Target, the esterase YqiA from Pseudomonadota: MIVYLHGFCSSPRSEKATLLGRRMAERALADRFWCEQLPPGPRQAIEFVEGVLAKCRTRPALVGSSLGGYYATHLAEKHDLRAVLINPAAFAYRSLAPAVGRHRNLHTGEPFEFTERHLAELARLEVPRLSHPERFWLLVETGDEVLDYREAVEKYSGARQTVIEGGDHSFRHFADYLDAIIDFSLAP

Starting minibinder, 68 residues: MSTFSEEEKERIYEEFKKMVRRLKEFAEKQGNTKKRKEAKKKRTKLILGDLSIEEKVELIEEFRKLIS

Predicted complex (target, then binder):
Amino acid sequence: MIVYLHGFCSSPRSEKATLLGRRMAERALADRFWCEQLPPGPRQAIEFVEGVLAKCRTRPALVGSSLGGYYATHLAEKHDLRAVLINPAAFAYRSLAPAVGRHRNLHTGEPFEFTERHLAELARLEVPRLSHPERFWLLVETGDEVLDYREAVEKYSGARQTVIEGGDHSFRHFADYLDAIIDFSLAP
Amino acid sequence: MSTFSEEEKERIYEEFKKMVRRLKEFAEKQGNTKKRKEAKKKRTKLILGDLSIEEKVELIEEFRKLIS
């Protein structure tokens, strides 16, 4: 099972989630891919995903982009899982502080509020040090205009790292890594 | 399937990055105003979402209207 965690204001309709889900279907692995809308509150999102992880018959792996990478780090550390992190928000409570207020989901248009309490919840999810860095695979593009990739490189020291010169926050080379991500996530 | 060629996608990605920088610069010029806070919120919200190429095109136009 691969559990995909989308970013802030995003949904299962994200380009990366769609590409990964499609590639898994092409490989006859459609029943081993999970991606659903996360609740906007960080505590709610973690509890929602934990409910999914508890129902997996085989050990799941996590794939997360941006904020979803921050969640994937917390869940993988807590539940002793593998995680693939795509341009992750290594310090999400800092990165999302300016976003306090009202928003709409980029794909569904559904309104939600992001609050100071939600920032505090993000801060509580921080993993200061990875117990098992070898379970993580960091993928970053150095051209990321939103996040400083060097923060992630430092935070995930000891993990497998793919650092691509250029690109942007969307991680435009994602399609080149689909099979490698699936193989890493599903390895025995 | 995207309706854009790979060359068109590259131009859109680069234009979107430039607009994100312009929105940051616009917010910095507003001082401590409602416009500064709104611009920062829009930049953070829209960049941290996992946007399709089509969504980037739409938002480029929205950003131009905000800062014009």

The site on the target comprised loops around F8, S66, L106, V146 and H169, with neighbouring helices and strands. The starting binder could not be placed on the target with confidence. All structures and binding effects described here were computed, not measured. Each variant was compared with the parent, the best design up to that point. Mutations always refer to the binder, and the residues they contact to the target.

## Variant 1

E10L in helix 1 and E55D in helix 3 replaced two glutamates with no assignable contacts. Predicted affinity held level, and the starting design remained the parent. L10 lay against target R172 and D55 grazed L106, to no apparent benefit.

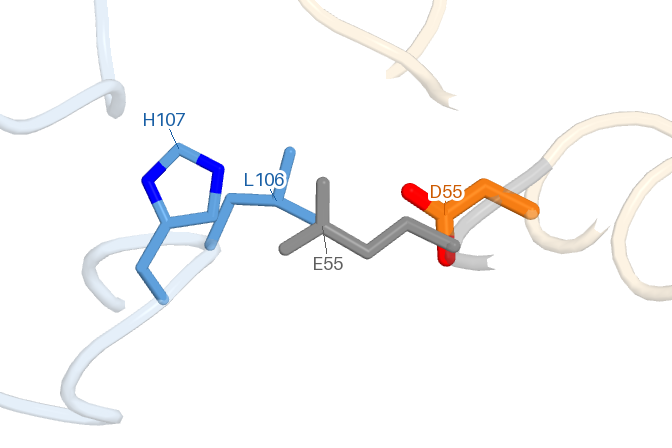
E55D near target L106 and H107, with the old side chain gray, the new one orange and target residues blue. Only one of the repeated predictions is pictured each time, with dashes for its possible hydrogen bonds; only those that persist from model to model count as bonds in the text.

## Variant 2

M1S changed the N-terminus and L48A shortened a helix 2 side chain, neither with known contacts. The variant outperformed the parent in silico and replaced it. S1 had no lasting partner, while A48 lightly touched target G7, F8, S65, S66, L106 and H169. A small residue may have let the helix settle into this crowded spot, though L48A was not tested alone.

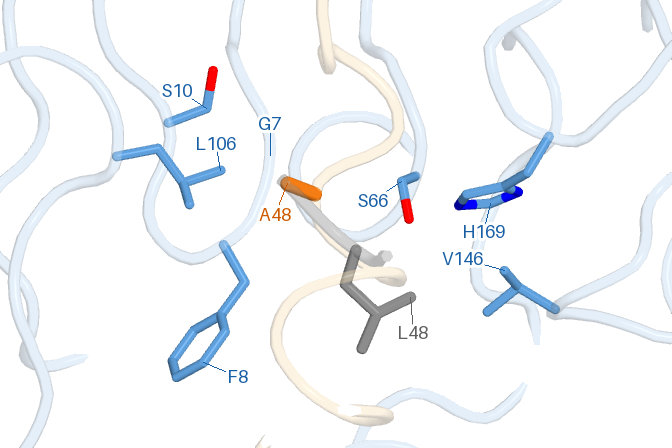
L48A among target G7, F8, S66, L106 and H169.

## Variant 3

E10D shortened a helix 1 residue salt-bridged to target R172. K41L removed a helix 2 lysine that rested on H103 and hydrogen-bonded to the R102 backbone. Predicted affinity was essentially unchanged, and neither mutation was kept. D10 preserved the salt bridge, and L41 only brushed P98 and H103, suggesting that the lysine's hydrogen bond was dispensable.

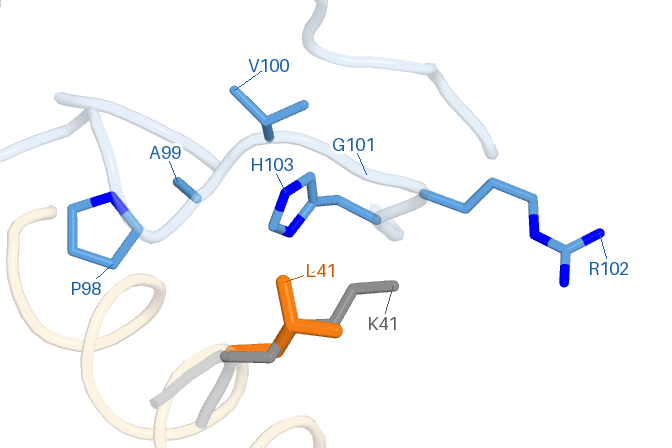
K41L beside target P98, R102 and H103.

## Variant 4

Y13W enlarged a helix 1 ring lying on target R172, and K41I replaced the lysine at R102 and H103. D50S altered a loop aspartate that hydrogen-bonded to S10, S14 and the G7 backbone and formed a salt bridge with K16. Predicted affinity fell sharply, and the parent stayed. No reliable pose remained. Losing the aspartate's charge and polar network was a plausible cause, although the other mutations may have contributed.

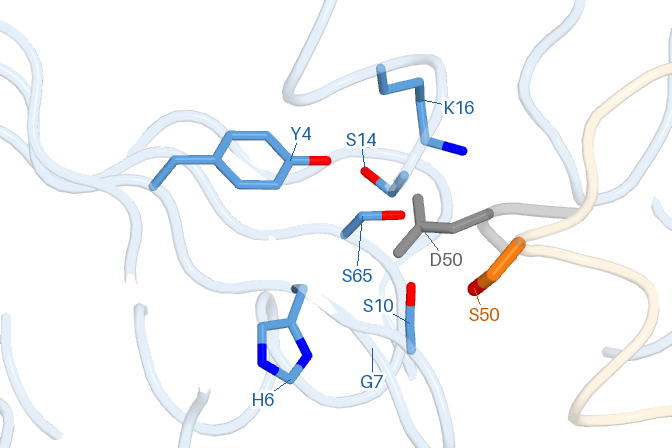
D50S with target G7, S10, S14 and K16.

## Variant 5

L46Y and I47A changed helix 2 residues that both touched target V146; I47 also contacted S95 and L96, and its backbone bonded to S66 and H169. L51F changed a loop residue resting on L106. Predicted affinity rose, making this the new parent. Y46 had no stable contact, A47 retained V146, and F51 spanned L106 and H107. Binder K17 also gained a hydrogen bond to the G143 backbone. The broader ring at 51 or the reduced bulk at 47 may have improved the fit.

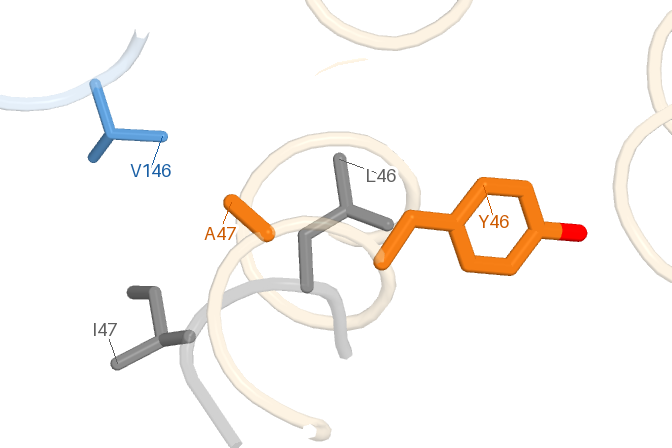
I47A and L46Y near target V146, with the old binder laid onto the new pose.

## Variant 6

R21L replaced a helix 1 arginine lying against target E145, and K40E reversed a helix 2 charge that had no regular partner. This variant outperformed the parent in silico by a wide margin and was carried forward. L21 still lay against E145, and E40 just reached P98. Elsewhere, binder K9 gained a salt bridge to target E15, and binder Y13 reached S170. The mutated residues' own contacts did not explain so large a gain.

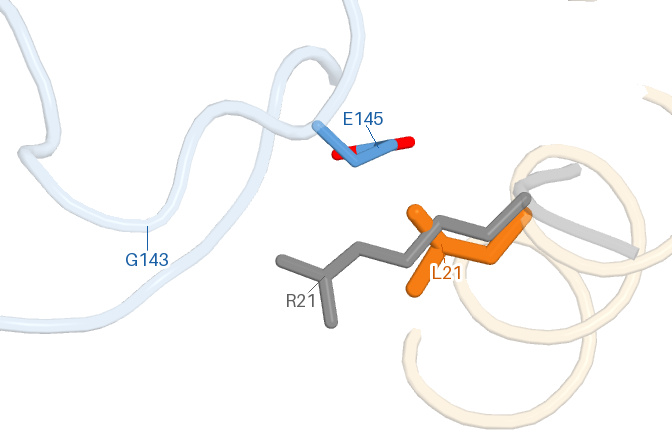
R21L beside target G143 and E145.

## Variant 7

S2K changed a residue without steady contacts, Y13W the ring on target S170 and R172, and E58D a helix 3 residue grazing L106. The variant underperformed in silico and was dropped. W13 kept R172 but lost S170, while K2 and D58 had no lasting partners. The pose shifted and binder K9 lost its salt bridge, perhaps because the larger indole displaced helix 1.

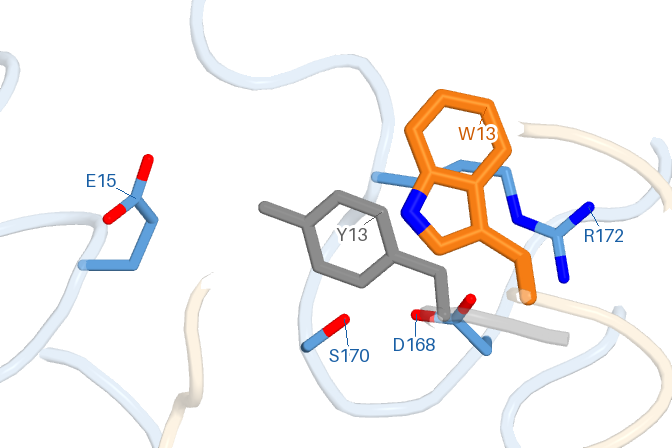
Y13W near target E15, D168, S170 and R172.

## Variant 8

Y13R replaced the same tyrosine, K41S the lysine contacting target A99, R102 and H103, and E58K the glutamate near L106. A steep fall in predicted affinity left the parent in place. R13 kept only R172, S41 made glancing contacts, and K58 made none that lasted. The salt bridge from binder K9 was again lost. Placing arginine against the target's positive R172 may have been costly.

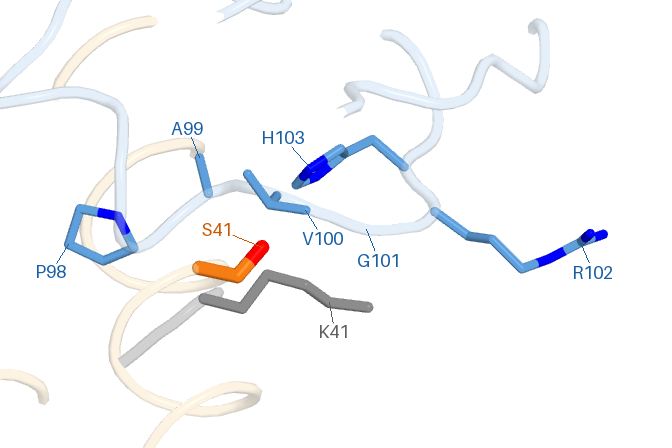
K41S alongside target P98, A99, R102 and H103.

## Variant 9

S1F changed a residue brushing target R22, and L59M a helix 3 residue on L106. K17Y replaced a helix 1 lysine that hydrogen-bonded to the G143 and G167 backbones and lay against E145 and D168. The variant underperformed badly in silico and was discarded. F1 had no steady partner and M59 kept L106. Y17 still touched both acidic residues but lost the hydrogen bonds, suggesting that this patch suited a positive amine better than a ring.

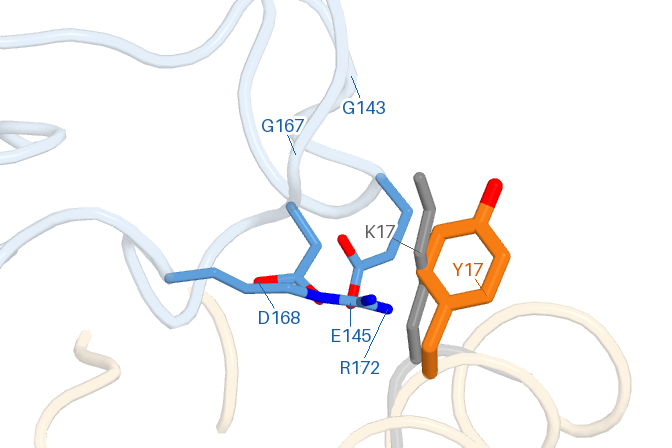
K17Y with target G143, E145, G167 and D168.

## Variant 10

K41S, T44A and K45V trimmed one face of helix 2. K41 had contacted target A99, R102 and H103; T44 had touched L96, P98 and A99; and K45 had touched C9 and bonded to the R104 backbone. Predicted affinity rose, and all three were retained. S41 hydrogen-bonded to the P98 backbone, A44 rested on P98 and A99, and V45 met F8. New backbone hydrogen bonds joined binder Y46 to H169 and binder A48 to L67, so the smaller side chains probably let the helix sit closer. K41S had also appeared in variant 8, making it an unlikely sole cause of that decline.

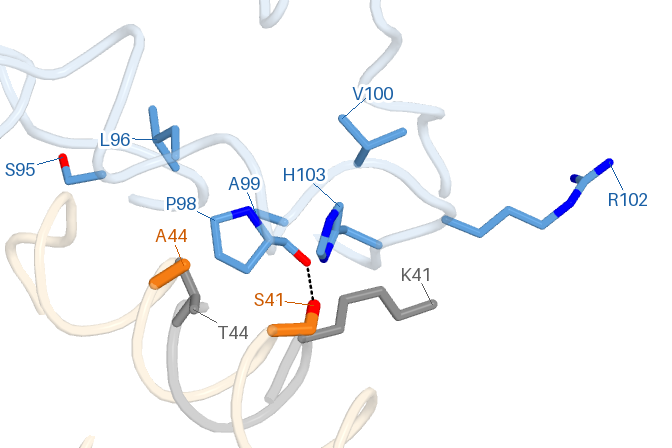
K41S and T44A facing target L96, P98, A99 and H103.

## Variant 11

F16H changed a helix 1 residue grazing target S170, and V45I enlarged the valine on F8. The variant matched the parent in silico without replacing it. H16 had no stable contact, whereas I45 touched F8, C9 and H103. Position 45 appeared to accept either branched hydrophobic residue.

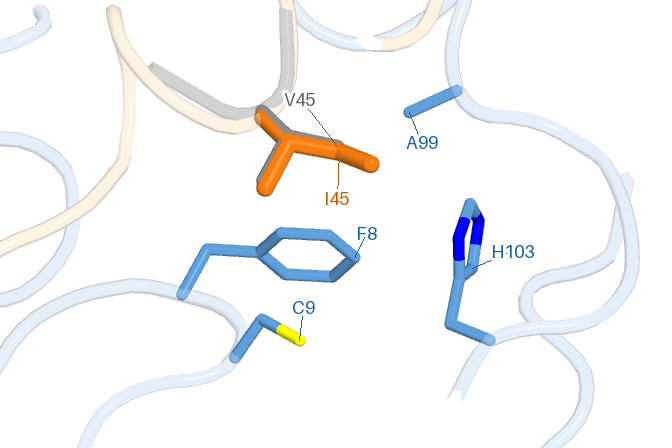
V45I against target F8, C9 and H103.

## Variant 12

E14K reversed a helix 1 charge paired with target R172. D50E lengthened the aspartate, which now hydrogen-bonded to Y4, S10 and S14, touched H6 and S65, and paired with K16. Predicted affinity fell, and both were rejected. K14 lost its partner, and E50 kept the hydrogen bonds but not the salt bridge. Either lost ion pair could have mattered.

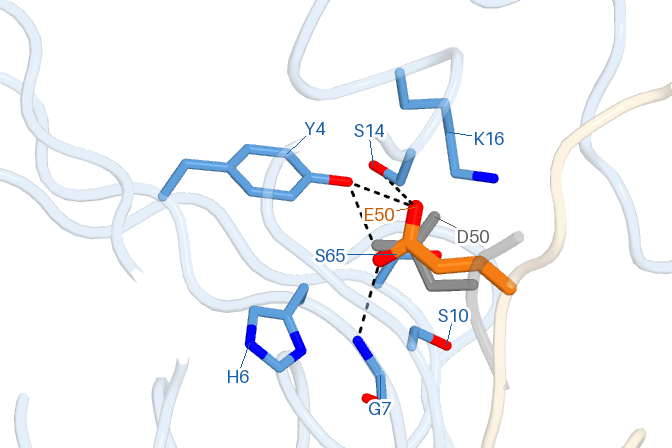
D50E among target Y4, H6, S10, S14 and K16.

## Variant 13

F16H, at the residue grazing target S170, was combined with R43L, which removed a helix 2 hydrogen bond to the E145 backbone, and E55Y, at a residue resting on L106. Predicted affinity barely moved, so the parent stood. H16 again had no steady partner, L43 brushed V146, and Y55 stayed on L106. Binder K24 took up a bond to the E145 backbone, possibly compensating for the arginine.

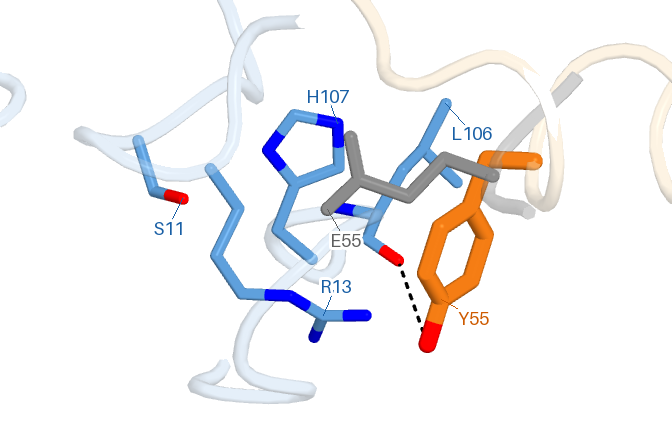
E55Y near target L106 and H107.

## Variant 14

A48E enlarged the alanine that touched target F8 and L96 and made backbone hydrogen bonds with F8 and L67. G49N added a side chain to the loop glycine bonded to S66. The variant underperformed severely in silico and was set aside. E48 bonded to F8 and S66, and N49 reached K16 and H169, but binder A44, Y46 and A47 all lost contacts. The added bulk probably unseated the end of helix 2.

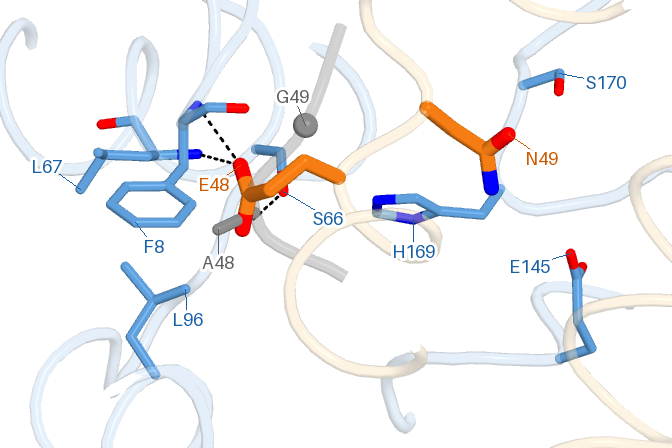
A48E and G49N with target F8, S66, L67, L96 and H169.

## Variant 15

R43L again removed the arginine bonded to the target E145 backbone, this time with K56M, which replaced a helix 3 lysine bonded to S170. The pair outperformed the parent in silico and was adopted. L43 and M56 only skimmed V146 and S170, respectively. However, binder K24 bonded to the E145 backbone and binder Y46 to that of S170, so the gain may have come from making way for neighbours. R43L had brought no net gain with different partners in variant 13.

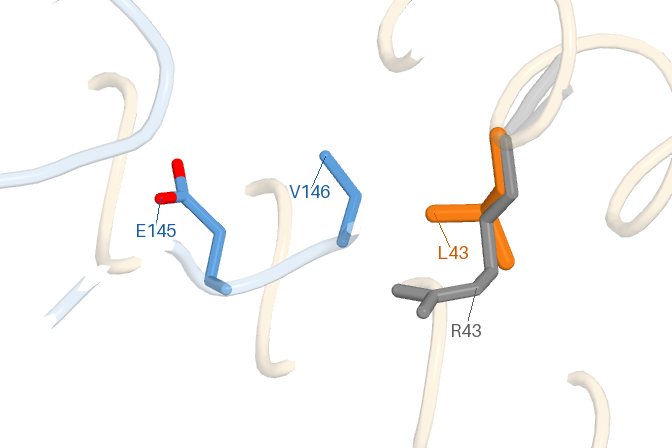
R43L beside target E145 and V146.

## Variant 16

E40Y changed the residue grazing target P98, and D50Q replaced the aspartate paired with K16. Predicted affinity fell heavily, and the parent was retained. The binder adopted a different pose, with Y40 on P98 and Q50 against E15 and S170. A longer, neutral amide apparently could not maintain the aspartate's network.

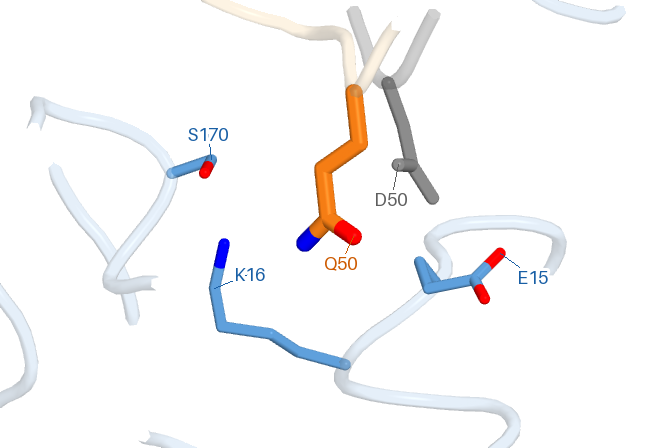
D50Q near target E15, K16 and S170, with the old binder laid onto the new pose.

## Variant 17

E14R reversed the charge paired with target R172, and S41E replaced the serine bonded to the P98 backbone. The two designs performed comparably in silico, and the parent continued. R14 barely reached R172, and E41 lay on H103. The salt bridge at position 14 thus seemed expendable, pointing toward D50E as the likelier liability in variant 12.

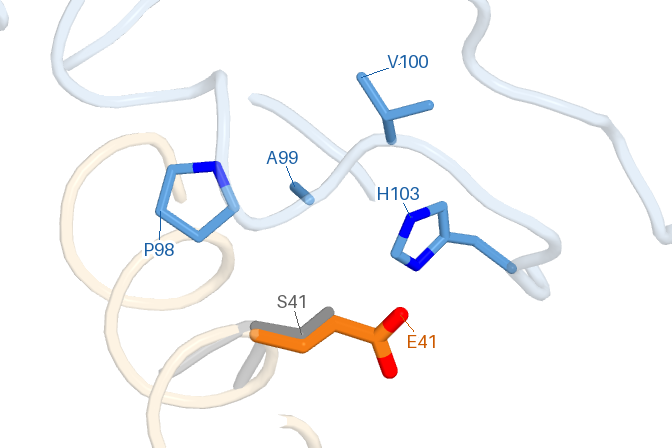
S41E near target P98, A99 and H103.

## Variant 18

G49Q and D50Y enlarged the loop residues that bonded to target S66 and to Y4, S10, S14 and K16, respectively. Predicted affinity fell far below that of the parent, and neither was kept. The pose shifted, with Q49 against G7, F8 and L106, and Y50 against K16, S65, H169 and S170. These contacts evidently could not replace the aspartate's salt bridge and hydrogen bonds.

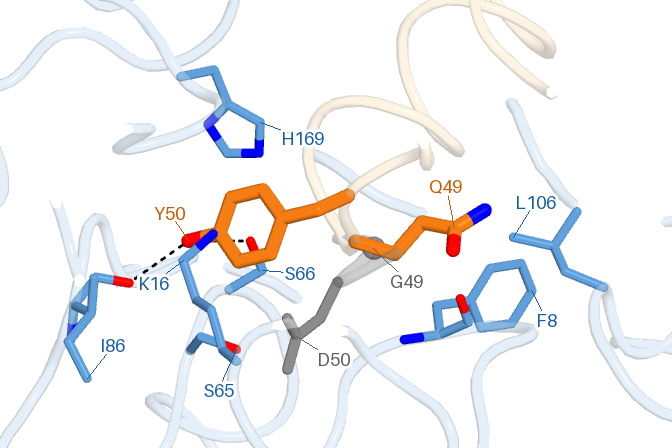
D50Y and G49Q among target F8, K16, S65, S66 and H169.

## What the target wants

Variant 15 was the best design overall. It far outperformed the start in silico and had a confidently modelled interface, carrying M1S, R21L, K40E, K41S, R43L, T44A, K45V, L46Y, I47A, L48A, L51F and K56M.

Final sequence: SSTFSEEEKERIYEEFKKMVLRLKEFAEKQGNTKKRKEAESKLAVYAAGDFSIEEMVELIEEFRKLIS

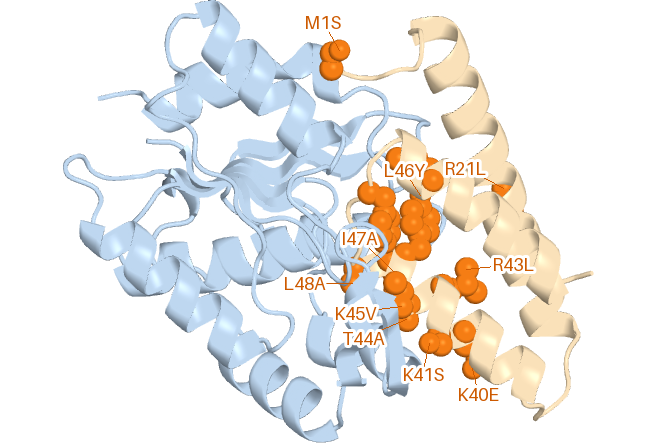
The final complex, with the target pale blue, the binder pale orange and side chains that differ from the start as orange spheres.

Because mutations came in groups, individual preferences remained inferences. The predictions favored an interface centred on the end of binder helix 2 and the following loop. Aspartate at 50 paired with target K16 and hydrogen-bonded to Y4 and S14, and every variant that replaced it underperformed in silico. Alanines at 44, 47 and 48 and glycine at 49 suited a close approach, with backbone bonds from 47 to 49 reaching target F8, S66, L67 and H169. Valine or isoleucine at 45 covered F8, and the final Y46 hydrogen-bonded to E145 and S170.

Along binder helix 1, the predictions favored tyrosine at 13 against target S170 and R172, lysine at 17 by G143, E145 and G167, and lysine at 9 opposite E15. Binder positions 10, 14, 16, 41 and 55 appeared more tolerant. The changes to avoid, by these predictions, were bulk at 48 or 49, tryptophan or arginine at 13, loss of the amine at 17, and any change in length or charge at 50.